Successive single-residue mutants of a 65-residue minibinder against a DUF4390 domain-containing protein

The target is a DUF4390 domain-containing protein from Chromatiaceae.

Target sequence: MRGSVSRLTLTGLLGVLLTLSLAAQADAEFSIRQAQVRGDGEQLRFNAQVAFAFSEPVLEALDHGVPLTLVFQLQVRRADAWLWEESVLDEQRRYTIRYRPLSQRYEIHRVPRPDGRDFVSRDAAIRALGELSDQVLMRRDRLDPNTDYVLQIKVFLDIEELPLPLRPMAYLTPSWNLSSGWTTWPFKP

Starting binder sequence: DDDDDDEDDEEDREQIISFLPFMLRMLKELLKKLRKSGNEELVRIVRQYIFDIERVLRELEEEEE

Folding the sequences together gives this model.
Amino acid sequence: MRGSVSRLTLTGLLGVLLTLSLAAQADAEFSIRQAQVRGDGEQLRFNAQVAFAFSEPVLEALDHGVPLTLVFQLQVRRADAWLWEESVLDEQRRYTIRYRPLSQRYEIHRVPRPDGRDFVSRDAAIRALGELSDQVLMRRDRLDPNTDYVLQIKVFLDIEELPLPLRPMAYLTPSWNLSSGWTTWPFKP
Amino acid sequence: DDDDDDEDDEEDREQIISFLPFMLRMLKELLKKLRKSGNEELVRIVRQYIFDIERVLRELEEEEE
């Protein structure tokens, strides 16, 4: 006599779907670890820490001297703003990291300023790229002191700043689509 | 041009010499994938970039002689 047949195939499918989700979360991407806004006299300042997990093809390009441009998109909104309300602040800050073959250094600079910071180590340069300290955000008097606000930050690799021949490849290859997504950080002016 | 332009030109030249062969390799790998997909417009574009880069690399080698 044959025994009963197992009927537990659904659990296996759910397990596979769960592992696929974890692998997708492990893809190379940017992560905003923290951000804080504080008052400093007439200015609002912020700190931010970003983990830049570049994909291997992008790191290889960097090591061959391809300049990479990272865009920090910054928005400030009222915490209770309606969807159609404009941001109080909406600006981009652009940073380029590149390897300089003659000096054998990684250079970071804020576009369009020519002065930059040099690093011997790629990892040190990437860490420095992600450490925003005491950045001037905006004037404090542009905000109502009796209202709660949020700082919204996104950082992404700007494919449009790549050398033109690389752009079709970057558009077609997911490993070049690197972004943190929007993150939201409450603060009081 | 000012004094900083001469140093920037040499560093820019070395930068280009460093990454053009990498770009060429990446484009040739992309071309193989595009031929399999049958996207004739992208194949034409990528082939043009490959041709232009190979020409620039040849010109740079001739200047060094």

Nothing here was measured in a binding experiment: the structures and the effects of each change are all computed by a structure prediction model.

1. The first mutant carries p.Glu14Lys, a swap in helix 1 of the binder. It is predicted to bind worse than the starting design, which remains the current lead. In the lead, Glu14 lies against the target's Leu102. The model does not place the mutant reliably, so no contacts can be read for Lys14. The swap reverses the charge, and a positive side chain is probably less welcome close to the target's Arg100.

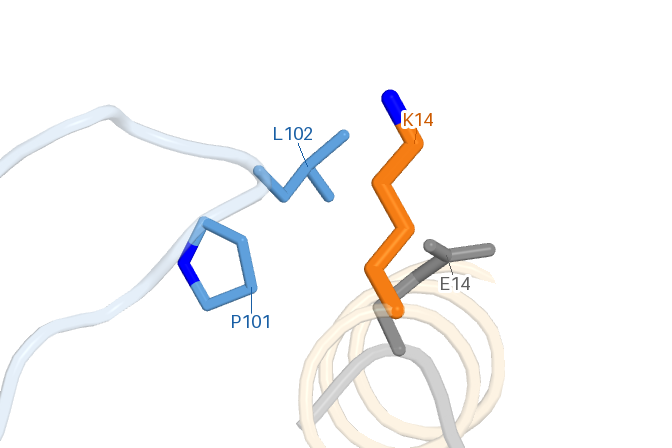
Close-up of p.Glu14Lys with the target's Pro101 and Leu102; the old side chain is gray, the new one orange and the target's residues blue. Dashes in these pictures mark polar contacts in a single prediction; a bond that most other predictions lack is treated as absent in the text.

2. Next comes p.Gln15Glu, one position further along helix 1. The modelled interface deteriorates, and the starting design stays in the lead. The Gln15 side chain hydrogen-bonds to the backbone of the target's Gly65 and Tyr99 and also rests against Gly65. No dependable placement is available for Glu15. The two side chains are almost the same size, so the likely problem is the negative charge that replaces a neutral amide.

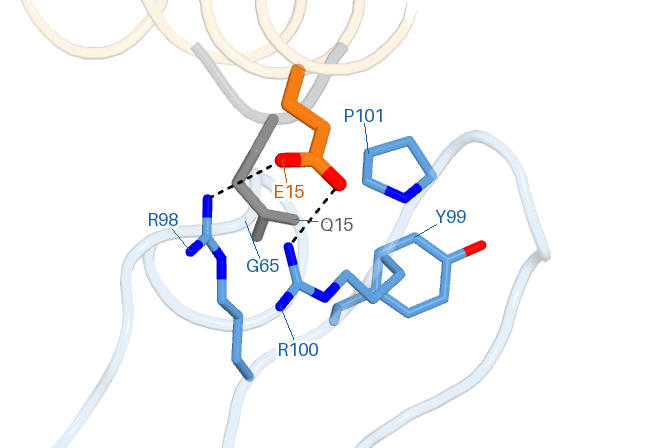
Close-up of p.Gln15Glu with the target's Gly65, Arg98, Tyr99, Arg100 and Pro101.

3. The third mutant tests p.Glu11Ile, near the start of helix 1. The predicted loss is large, and the current lead is unchanged. Glu11 forms a salt bridge with the target's Arg100 and also touches Leu102. The pose of the mutant is too uncertain to show what Ile11 does instead. Isoleucine has no charge with which to pair with Arg100, which plausibly accounts for at least part of the loss.

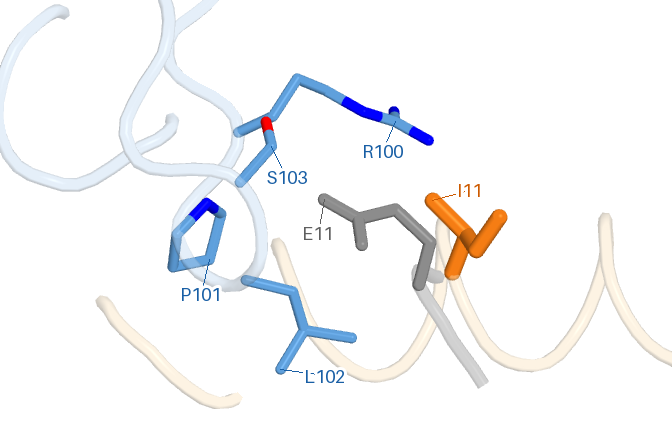
Close-up of p.Glu11Ile, laid onto the earlier design's pose, with the target's Arg100, Pro101, Leu102 and Ser103.

4. In p.Leu30Val the swap falls further along helix 1. This mutant is predicted to bind much worse, so the starting design is kept. Leu30 makes a nonpolar contact with the target's Met169. Where Val30 would sit is not predicted with confidence. Valine is the smaller side chain, and it probably covers less of this greasy patch.

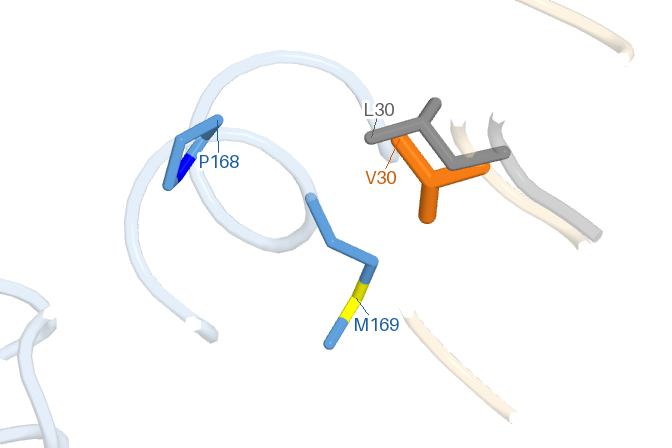
Close-up of p.Leu30Val with the target's Pro168 and Met169.

5. Position 11 is revisited with p.Glu11Arg. The outcome is a predicted loss, less severe than that of the isoleucine mutant, and the lead does not change. The swap removes the partner of the target's Arg100 and sets a second positive charge in its place, so repulsion is a reasonable inference. The model gives no trustworthy view of Arg11, and the known contacts do not explain why arginine fares less badly than isoleucine.

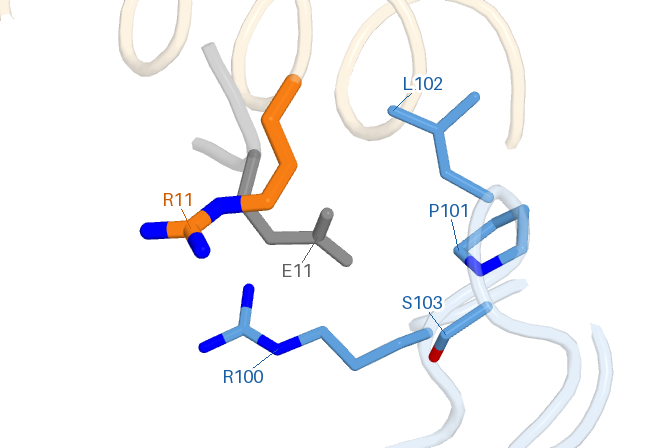
Close-up of p.Glu11Arg with the target's Arg100, Pro101, Leu102 and Ser103.

6. The sixth mutant has p.Arg25Ser, in the middle of helix 1. It is predicted to bind worse, and the starting design continues as the lead. Arg25 holds a salt bridge with the target's Glu60. Serine is short and uncharged, so that pairing cannot be kept, and its loss is the likeliest reason for the decline. The mutant's own contacts remain unresolved.

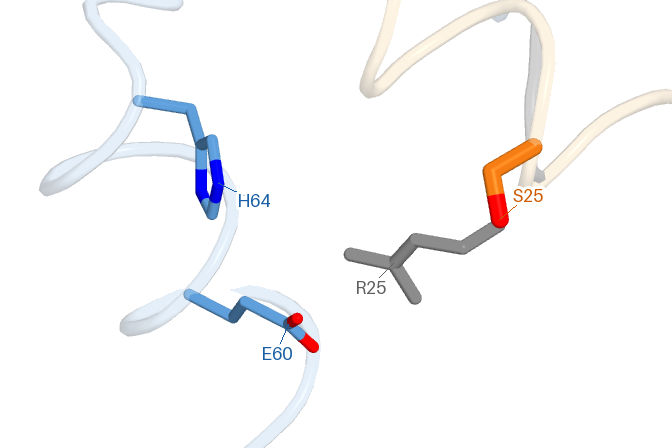
Close-up of p.Arg25Ser, laid onto the earlier design's pose, with the target's Glu60 and His64.

7. A further swap at position 11 is p.Glu11Leu. The modelled interface deteriorates badly, much as it does with isoleucine, and the current lead stands. Again the salt bridge to the target's Arg100 has no possible replacement, because leucine is uncharged. Extra greasy surface does not appear to compensate here, although the uncertain pose leaves the contacts of Leu11 unknown.

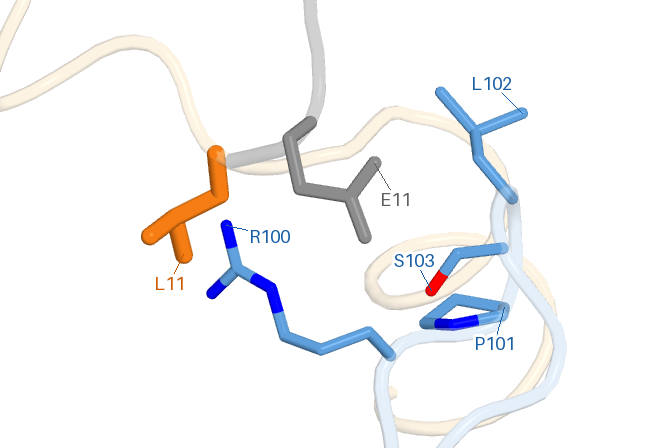
Close-up of p.Glu11Leu, laid onto the earlier design's pose, with the target's Arg100, Pro101, Leu102 and Ser103.

8. At position 15, p.Gln15Leu replaces the amide with a purely nonpolar side chain. A large predicted loss follows, and the starting design is retained. Leucine cannot form the side-chain hydrogen bonds that Gln15 makes to the backbone of the target's Gly65 and Tyr99, which probably leaves those polar groups poorly satisfied. No firm pose exists to show what Leu15 touches.

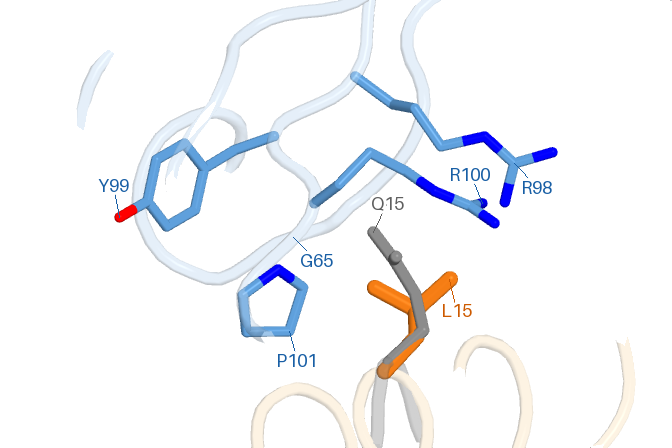
Close-up of p.Gln15Leu, laid onto the earlier design's pose, with the target's Gly65, Arg98, Tyr99, Arg100 and Pro101.

9. Position 30 returns with p.Leu30Phe. This mutant is predicted to bind much better and becomes the current lead, so Phe30 is carried forward. Where Leu30 met only the target's Met169, Phe30 lies against Pro168, Met169 and Leu172. The larger aromatic side chain seems to cover more of the nonpolar patch. The binder's Ser18 gives up its contact with the target's Pro101, which evidently does not cancel the gain.

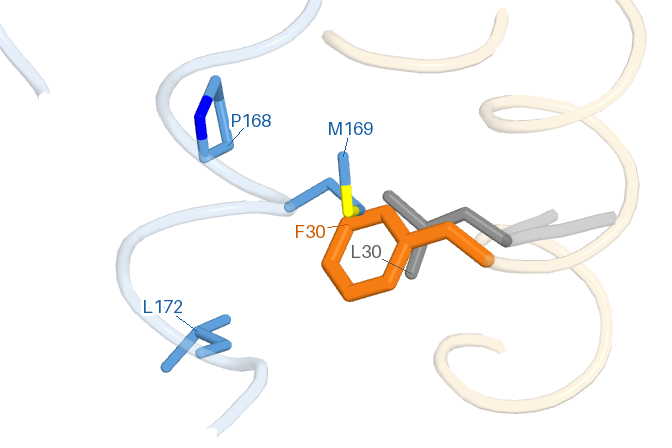
Close-up of p.Leu30Phe with the target's Pro168, Met169 and Leu172.

10. The swap p.Leu42Asp moves to helix 2 and is made on the Phe30 lead. It brings a predicted loss, and the lead is unchanged. Leu42 has only a light touch on the target's Pro168 and Leu172, while Asp42 keeps no lasting contact with the target at all. A negative charge is presumably a poor match for such nonpolar neighbours.

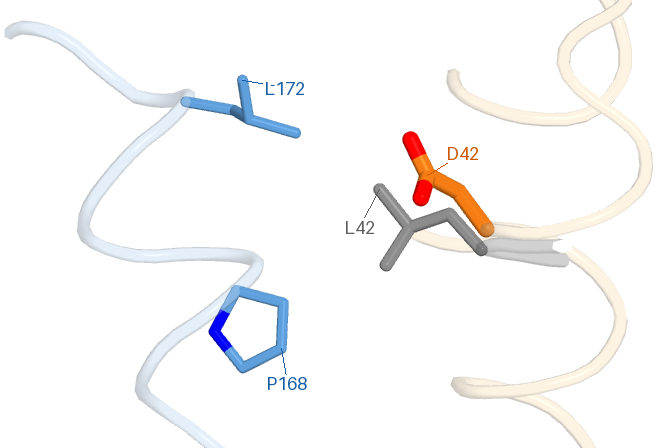
Close-up of p.Leu42Asp with the target's Pro168 and Leu172.

11. Back in helix 1, the next mutant carries p.Phe22Arg. The modelled interface deteriorates sharply, and the Phe30 design remains the lead. Phe22 is lodged among the target's Glu60, Ala61, His64 and Val66. Arg22 cannot be placed with any certainty. Putting a charged side chain where an aromatic ring sat against largely nonpolar surface is the probable fault, even with the acidic Glu60 nearby.

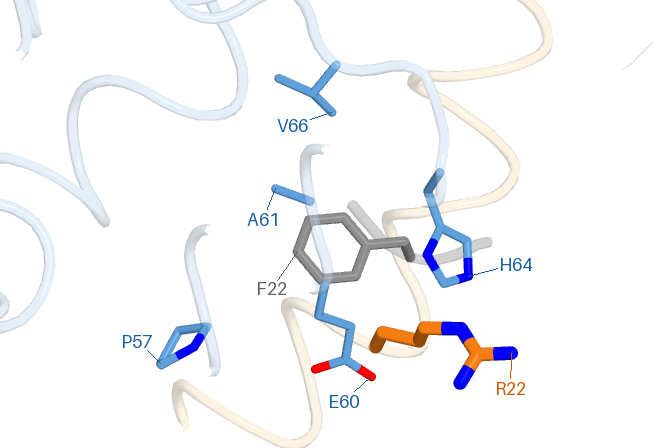
Close-up of p.Phe22Arg with the target's Pro57, Glu60, Ala61, His64 and Val66.

12. Position 15 is tested once more, now with p.Gln15Met. The mutant is predicted to bind worse, and the lead holds. In this lead, the Gln15 side chain hydrogen-bonds to Arg100 and to the backbone of Gly65 and Tyr99 on the target, and it touches Gly65 and Pro101. Met15 instead rests on the target's Arg98 and Pro101. Its nonpolar side chain forfeits the hydrogen bonds, the likely cost; the binder's Asp12 also loses its salt bridge with Arg100.

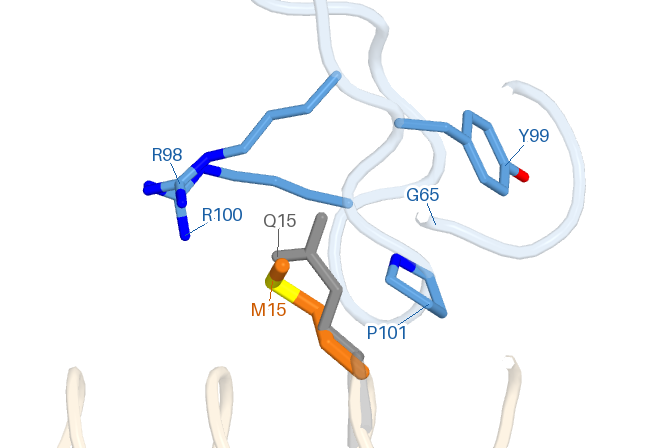
Close-up of p.Gln15Met with the target's Gly65, Arg98, Tyr99, Arg100 and Pro101.

13. The swap p.Phe30Met is made at the position that changed in the current lead. The predicted loss is large, and Phe30 is kept. Met30 still reaches the target's Pro168 and Met169 but no longer touches Leu172. Losing the aromatic ring and that third contact probably weakens the cover over the patch.

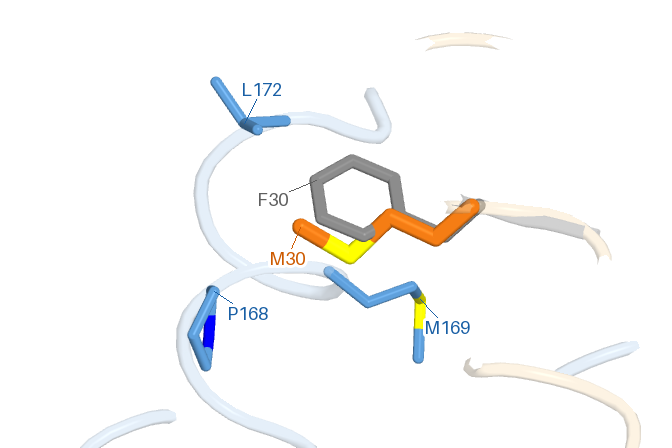
Close-up of p.Phe30Met with the target's Pro168, Met169 and Leu172.

14. In helix 1, p.Phe19Met replaces an aromatic side chain with a flexible one. The modelled interface improves, and this mutant, with both Phe30 and Met19, is the new lead. Phe19 touches the target's His64, Gly65, Val66 and Pro163; Met19 keeps only Gly65 and Val66. The backbone-to-backbone hydrogen bond with His64 survives, but the binder's Gln15 loses its bond to the backbone of Tyr99. Fewer contacts accompany a better prediction, so the contacts do not explain the gain.

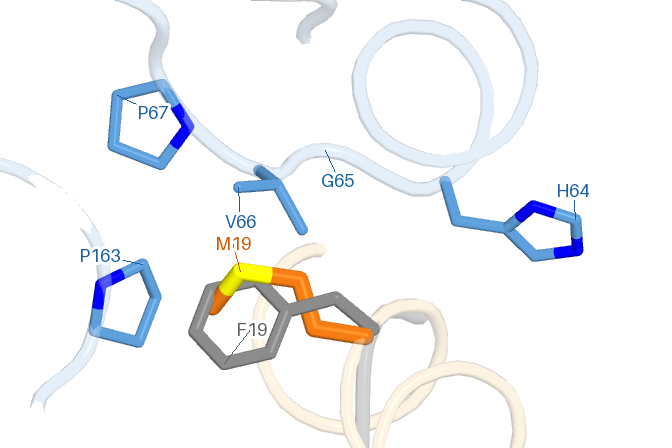
Close-up of p.Phe19Met with the target's His64, Gly65, Val66, Pro67 and Pro163.

15. The swap p.Leu60Val lies near the end of helix 2. Its predicted effect is about neutral, and the current lead is left as it was. Neither Leu60 nor Val60 has a steady contact with the target, which fits the absence of any clear change.

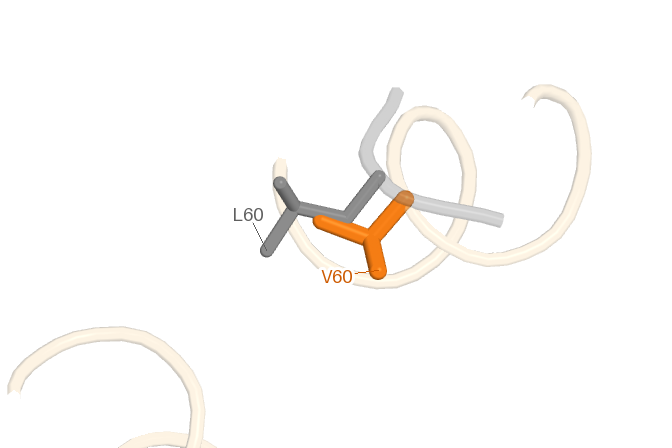
Close-up of p.Leu60Val, where no target residue is close enough to be drawn.

The overall best is therefore the starting design with p.Leu30Phe and p.Phe19Met, predicted to bind much better than the start.

Final binder sequence: DDDDDDEDDEEDREQIISMLPFMLRMLKEFLKKLRKSGNEELVRIVRQYIFDIERVLRELEEEEE

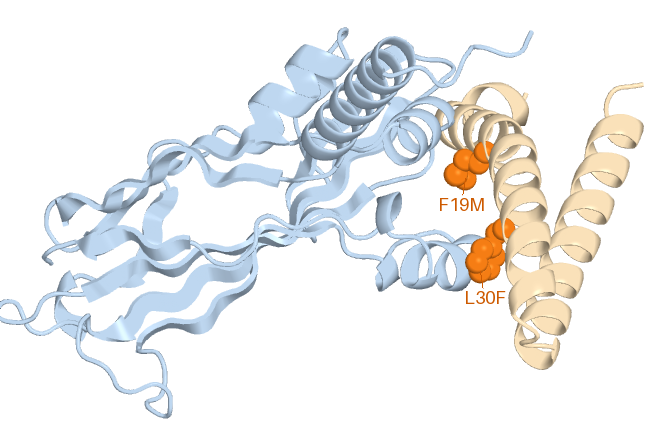
The whole final complex, with the target pale blue, the binder pale orange and the side chains that differ from the start as orange spheres.

What the predictions favor for this target is a binder helix that is polar at one end and greasy at the other. Near the target's Arg100, position 11 favors an acidic side chain: isoleucine, leucine and arginine all lose. Position 14 also favors glutamate over lysine. Position 15 favors a neutral, hydrogen-bonding glutamine, since glutamate, leucine and methionine all fare worse. At position 25, a positive charge facing the target's Glu60 is preferred to serine.

Over the target's Pro168, Met169 and Leu172, position 30 favors a large aromatic side chain; phenylalanine beats both leucine and methionine, and valine falls below leucine. Phenylalanine also suits position 22, where arginine is strongly disfavored. Position 19 prefers methionine to phenylalanine, for reasons that remain unclear, so bigger is not always better. In helix 2, position 42 favors leucine over aspartate, while position 60 seems indifferent to a small nonpolar change. The swaps to avoid are those that remove or reverse a paired charge, strip polarity from position 15, or bring charge into the greasy patches.